The surface covered by this 83-residue minibinder is a patch of helices and adjoining loops on a nuclear transport factor 2 family protein from Gammaproteobacteria. It presents tyrosine rings, charged side chains and exposed backbone, which the binder meets mainly with its strands.

Target sequence: MLKQLTTLIFSFLIAISAAHANNDLNTLSPTYDAKARYEMSNNDVKSFVYQWFAAFDQQRESGYFVNRIAQPVNMQYPGTPINSVEAFLAWYQGVTDNIIWNSHDIASMHVQGDQASGWTVSYDVRWQATSKTKEKFDMMVHQELEVIRVGDALKLAKLEATVVE

Starting binder: MLRLQARRRGEDDLLLRIRYDGESLYVKSYRVRYDDDDNIYHVKARAADDDDNPYTLFAELRYDPDDDELYPQEAFLVPRDDR

Structure prediction before any mutation:
Amino acid sequence: MLKQLTTLIFSFLIAISAAHANNDLNTLSPTYDAKARYEMSNNDVKSFVYQWFAAFDQQRESGYFVNRIAQPVNMQYPGTPINSVEAFLAWYQGVTDNIIWNSHDIASMHVQGDQASGWTVSYDVRWQATSKTKEKFDMMVHQELEVIRVGDALKLAKLEATVVE
Amino acid sequence: MLRLQARRRGEDDLLLRIRYDGESLYVKSYRVRYDDDDNIYHVKARAADDDDNPYTLFAELRYDPDDDELYPQEAFLVPRDDR
């Protein structure tokens, strides 16, 4: 069966990786409780930011982002305020209609806060893109975020973006 | 010790959280493949610790359609030598 061959290939790749790093191999804890809950940390917030930009680079469908936006939300891109999900959807439609390729490279990310008070995040990001009219963009953008916990999820509550020269 | 939490949020959208030696790692990217014959998600994730030391996670997560939950069945975390 094709699926058994695929499973064997995946298992083989895992075994090769384990052999190359056998003195550093760390496996799933045998006392692991799959339903255990733990507090969200600054690194959960870093994951949120990395996944947010990965989704923009992939131009994922808008529901992905809407599930990650608080209500109310306050987002400010240069010249473009976004204060609702409807405003975000209209803005994102413009991005997907006009940008054929883009990439974000994050630098100097700093996260502070906790799940009780929320987090502030700051970073520079290099944005590179090509439009449908073949115009190219390559600029540094500074962003300041507020991220909050809502249930078992992180949500973007505030974003301010400014161009760095 | 390695601990892994995963929750299904949609098609190809997993909430993935990794703890190693009591600290959360951050996940930079991941790829998933779902085997619907066995109800297993195969996951490869790139992660890092607080000092930005890189790791690769390999995991198999059993999906139980009755409770819509993911249960890690096998996982290991490998430090990366290649930066």

All structures and effects described here are predictions from a model, untested by experiment. Each step is compared with the parent sequence, the best design up to that point.

## Step 1: L15E/Y26F

L15E/Y26F is predicted to be beneficial and becomes the parent sequence. Binder Phe26, on strand 3, keeps the tyrosine's contacts with target Asn43, Lys46 and Tyr50 and adds Ser47, suggesting that this helical patch needs no hydroxyl on the ring. Binder Glu15, like the leucine before it, only grazes target Asp152, whose backbone gains a hydrogen bond from binder Arg9. Either substitution could supply the benefit.

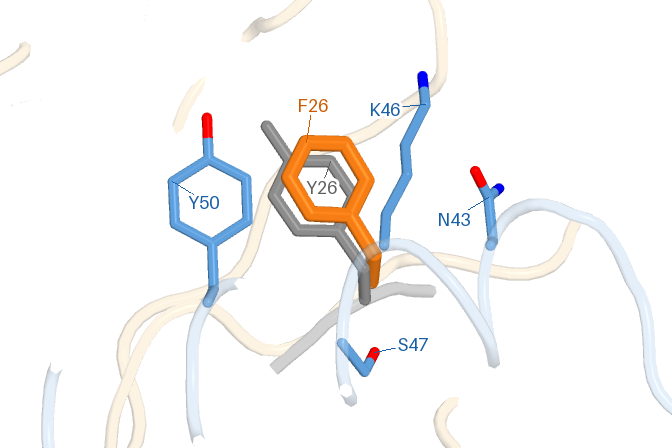
Y26F, with the old side chain in gray, the new in orange, and target Asn43, Lys46, Ser47 and Tyr50 in blue. Only one of the repeated predictions is pictured each time, with dashes for its possible hydrogen bonds; the text follows the consensus of the predictions, so the two can differ.

## Step 2: R17L/R19I

R17L/R19I is computed to be unfavorable and is dropped. Both strand 2 positions still lie against target Tyr38, but the salt bridge from binder Arg17 to target Asp44 disappears. Hydrophobic contact alone seems a poor replacement for the arginines.

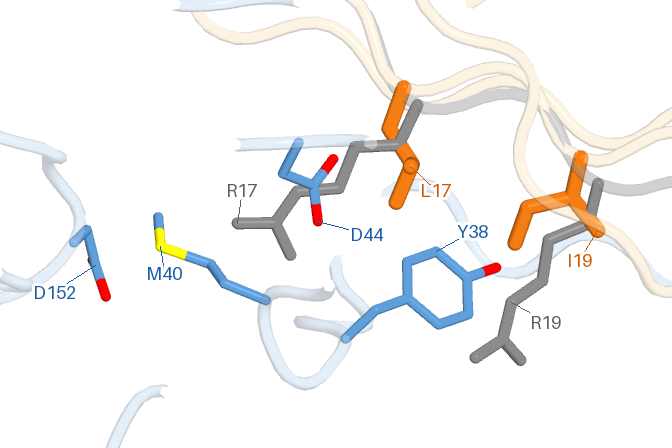
R17L/R19I beside target Tyr38, Met40, Asp44 and Asp152.

## Step 3: D13Y/R17L

The D13Y/R17L variant is expected to be a much weaker binder. Binder Tyr13 touches target Tyr64 and Arg68 but lacks the aspartate's salt bridge to the latter. Binder Leu17 cannot pair with target Asp44, although binder Arg19 takes over that role, and binder Asp12 loses its backbone hydrogen bond to target Arg60. These lost polar contacts plausibly explain the cost.

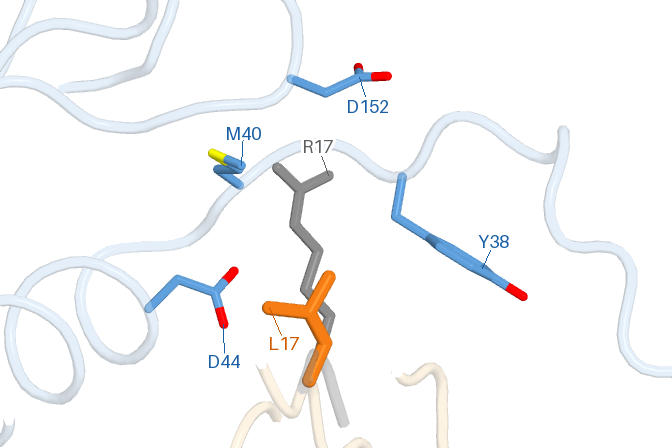
R17L with target Tyr38, Met40, Asp44 and Asp152.

## Step 4: A6F/F26R

With A6F/F26R, the design is far less likely to bind, by the model. In the parent sequence, the Ala6 backbone hydrogen-bonds to target Tyr32, and binder Phe26 covers the helical patch. The variant cannot be placed reliably on the target, so there are no new contacts to explain the result.

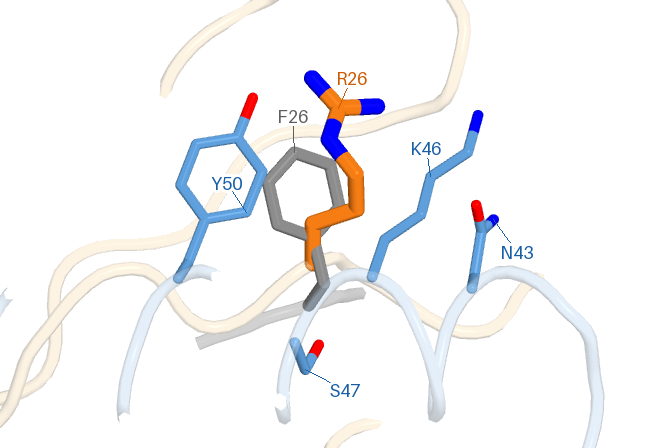
F26R with target Asn43, Lys46, Ser47 and Tyr50.

## Step 5: Q5E/H42Y

Q5E/H42Y is predicted to stabilize the complex, and both substitutions are carried forward. On strand 1, binder Gln5 contacts target Tyr32 and Tyr38; its replacement lies against target Arg37 and Tyr38 and hydrogen-bonds to the latter's backbone. Binder Glu69 gains a salt bridge to target Arg37, while binder Arg17 loses its bridge to target Asp44. An acid may suit this arginine-bearing loop. Binder position 42 makes no lasting contact before or after, but could contribute indirectly.

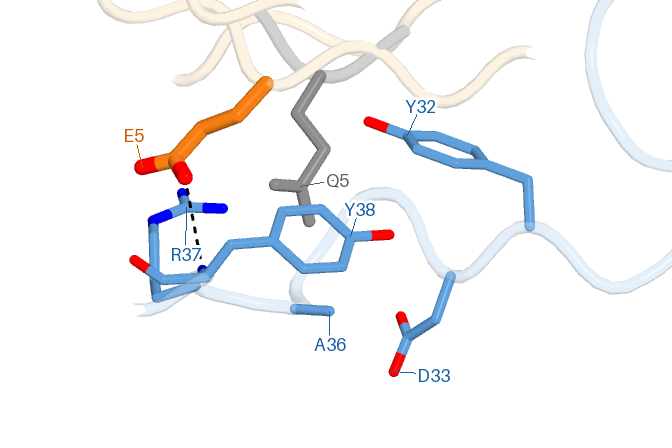
Q5E among target Tyr32, Ala36, Arg37 and Tyr38.

## Step 6: F26N/L77W

F26N/L77W is predicted to be strongly deleterious. Binder Asn26 keeps the phenylalanine's neighbors but offers them less nonpolar surface. On strand 6, binder Trp77 only brushes target Asn26, losing the leucine's backbone hydrogen bonds, and the binder shifts. Either change could be responsible.

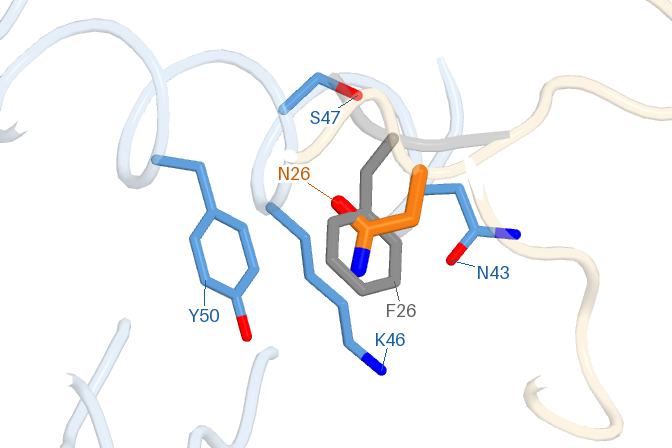
F26N against target Asn43, Lys46, Ser47 and Tyr50.

## Step 7: L4E/R17A

A much weaker binder is expected from L4E/R17A. Binder position 4 loses its backbone hydrogen bond to target Tyr32, and binder Ala17 gives up the arginine's contacts with target Met40, Asp44 and Asp152. The binder sits in a different orientation, perhaps because two attachment points go together.

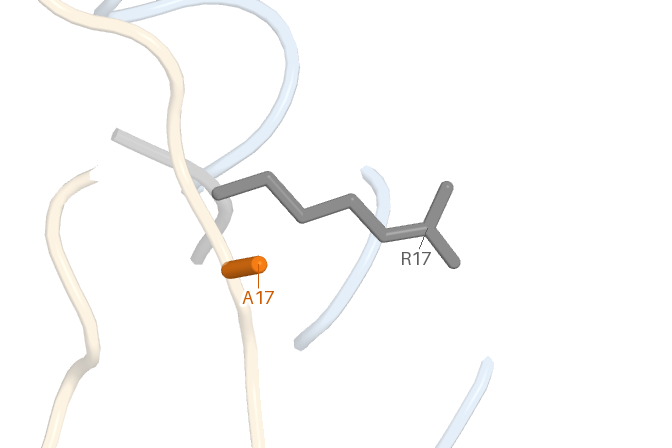
R17A, with the old binder overlaid on the new pose and no target residue near enough to draw.

## Step 8: L4M/R9T

L4M/R9T is computed to be highly unfavorable. Binder Met4 preserves the backbone bond to target Tyr32. Binder Thr9, however, loses the arginine's salt bridge and hydrogen bond to target Asp152, and binder Arg7 loses its bridge to the same residue. This points to the short, neutral threonine as the likelier cause.

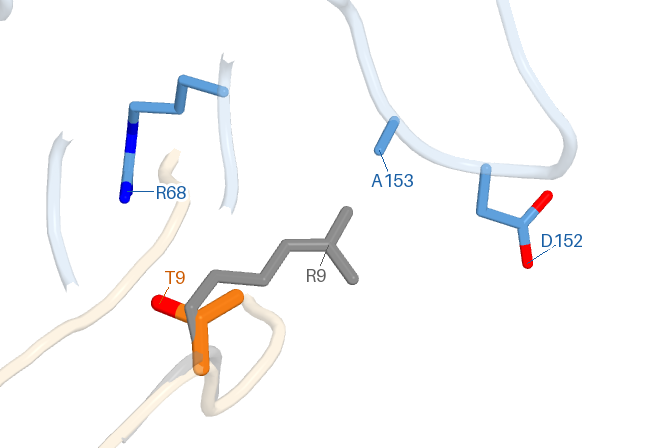
R9T near target Arg68, Asp152 and Ala153.

## Step 9: R3E/D52G

R3E/D52G is predicted to be roughly neutral, so the parent sequence stands. Despite its reversed charge, binder Glu3 rests on target Tyr32 and Tyr38 as the arginine does, suggesting that charge matters little here. Binder position 52 has no persistent target contact in either form.

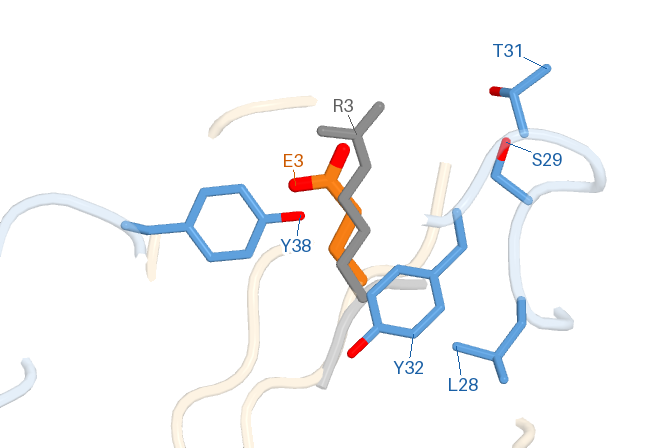
R3E with target Leu28, Ser29, Thr31, Tyr32 and Tyr38.

## Step 10: L4S/D12E

L4S/D12E is predicted to destabilize the complex severely. Binder Glu12 retains the backbone bond to target Arg60, but binder Ser4 lets go of target Tyr32. The binder shifts, and its first two residues lose contacts with target Thr27 and Ser29. A small polar residue may be unable to hold strand 1 in place.

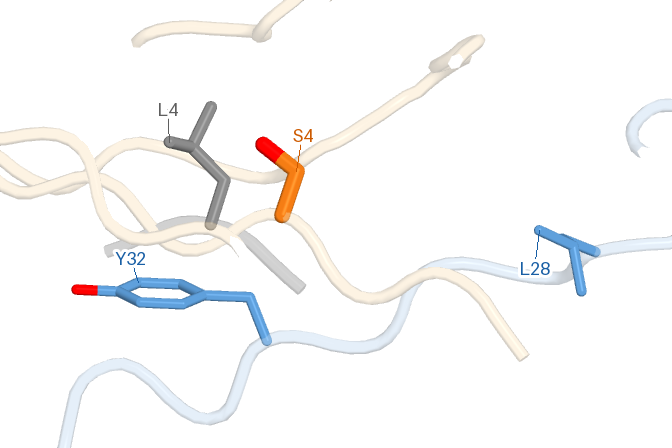
L4S beside target Leu28 and Tyr32.

## Step 11: L4M/R7W

L4M/R7W is expected to bind about as well as the parent sequence and is not adopted. Binder Met4 again keeps its backbone bond, supporting the reading that R9T drives the loss in step 8. Binder Trp7 still contacts target Arg37 and Asp152, with a hydrogen bond to the aspartate replacing the salt bridge. Relief of repulsion from target Arg37 may offset the lost ion pair.

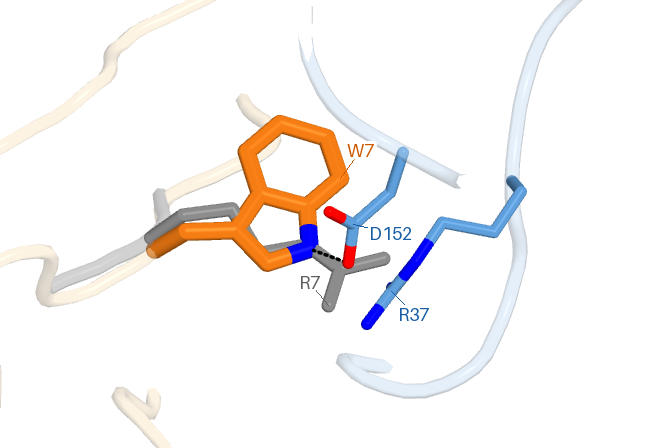
R7W with target Arg37 and Asp152.

## Step 12: R19L/L77F

By the model, R19L/L77F is less likely to bind. Binder Leu19 sits more fully on target Tyr38 than the arginine does, but binder Phe77 trades backbone hydrogen bonds with target Asn26 for contact with target Leu25, and the binder moves. As in step 6, an aromatic residue here appears to disturb backbone pairing.

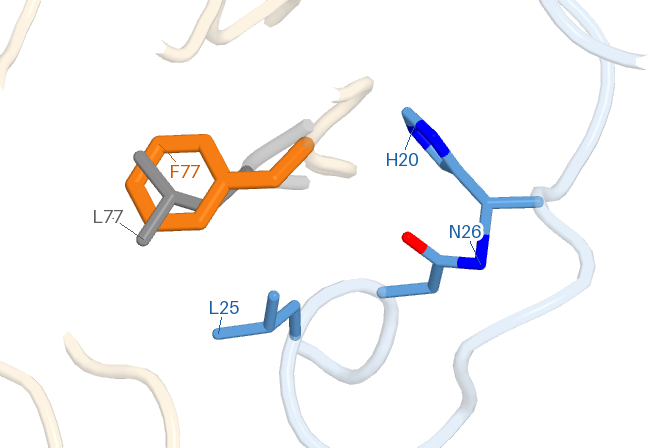
L77F near target His20, Leu25 and Asn26.

## Step 13: R3Y/D50W

R3Y/D50W is computed to be very unfavorable. Binder Tyr3 leaves target Tyr32 and Tyr38 and only skims target Ser29 and Thr31. In a binder loop, Trp50 touches target Asn43 without the aspartate's hydrogen bond. Binder Val27 and Lys28 also lose backbone bonds to target Gln51, so the new rings may unseat strand 3.

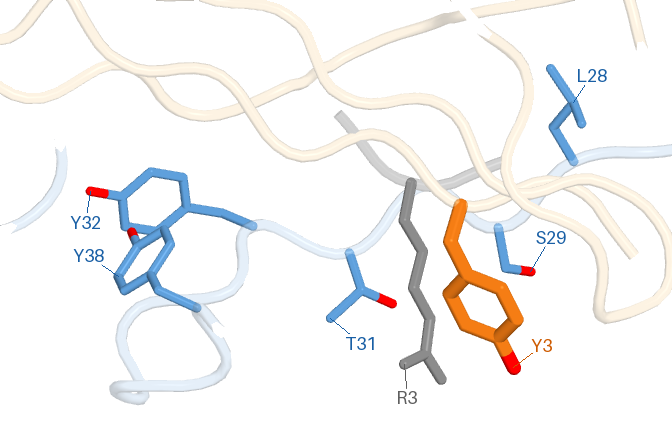
R3Y with target Ser29, Thr31, Tyr32 and Tyr38.

## Step 14: Y71S/P72V

Y71S/P72V is expected to give a stronger binder and becomes the parent sequence. On strand 6, binder Ser71 gives up the tyrosine's contacts with target Ala34 and Lys35, while binder Val72 lies on target Tyr32 as the proline does. Contacts with target Asn26 and Ser29 are lost elsewhere, so the contacts do not explain the gain.

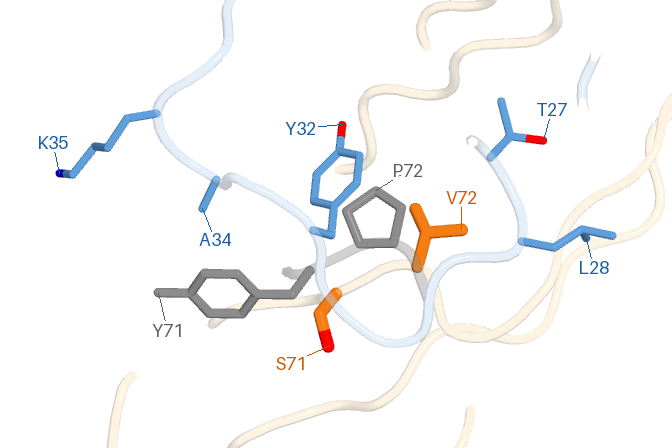
Y71S/P72V with target Thr27, Leu28, Tyr32, Ala34 and Lys35.

## Step 15: L4I/R7K

L4I/R7K is predicted to be strongly deleterious. Binder Lys7 keeps the salt bridge to target Asp152 but not the arginine's packing there or against target Arg37. Binder Ile4 loses the backbone bond to target Tyr32, and the binder shifts. Since leucine and methionine both keep that bond, isoleucine's branching next to the backbone may be at fault.

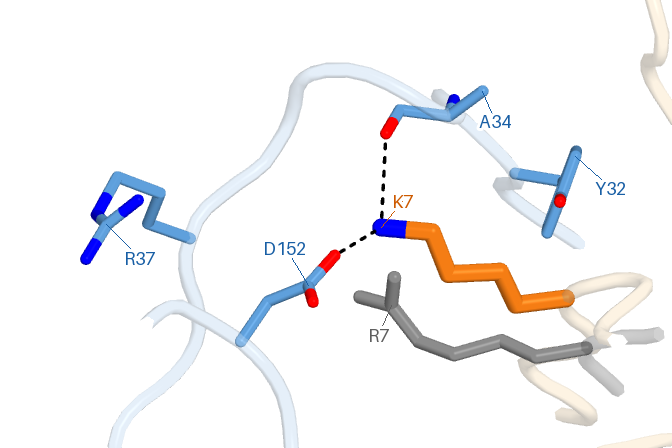
R7K among target Tyr32, Ala34, Arg37 and Asp152.

## The resulting design

The best design comes from step 14. It carries Q5E/L15E/Y26F/H42Y/Y71S/P72V and is expected to be a far stronger binder than the starting design, with a confidently predicted interface.

Final binder: MLRLEARRRGEDDLELRIRYDGESLFVKSYRVRYDDDDNIYYVKARAADDDDNPYTLFAELRYDPDDDELSVQEAFLVPRDDR

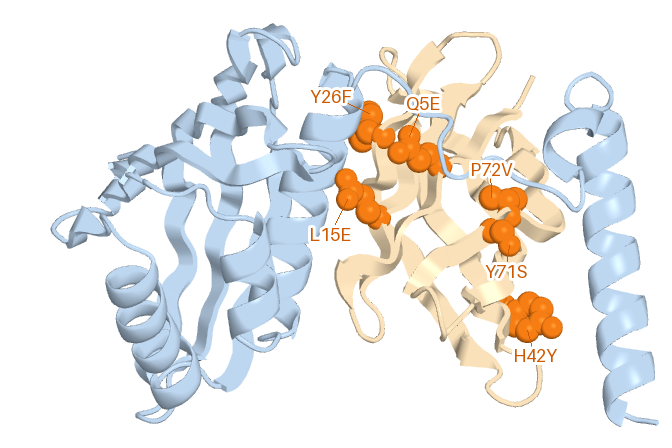
The whole final complex, with the target in pale blue, the binder in pale orange, and side chains that differ from the start as orange spheres.

Because substitutions come in pairs, preferences at single positions remain inferences. The predictions favor phenylalanine at binder position 26, over target Asn43, Lys46 and Tyr50, flanked by backbone hydrogen bonds from strand 3 and a hydrogen bond from binder Asp50. They also favor complementary charges: binder Arg9 with target Asp152, binder Asp13 with target Arg68, binder Glu5 beside target Arg37, and binder Arg17 and Arg19 near target Asp44. At target Tyr32, they favor leucine or methionine at binder position 4, along with the binder's Ser71 and Val72 pair.

Binder position 3 appears to tolerate glutamate, and position 7 tryptophan. The predictions argue against polar replacements for binder Phe26, aromatic residues at position 77, glutamate, serine or isoleucine at position 4, and removing the charges at positions 9, 13, 17 and 19.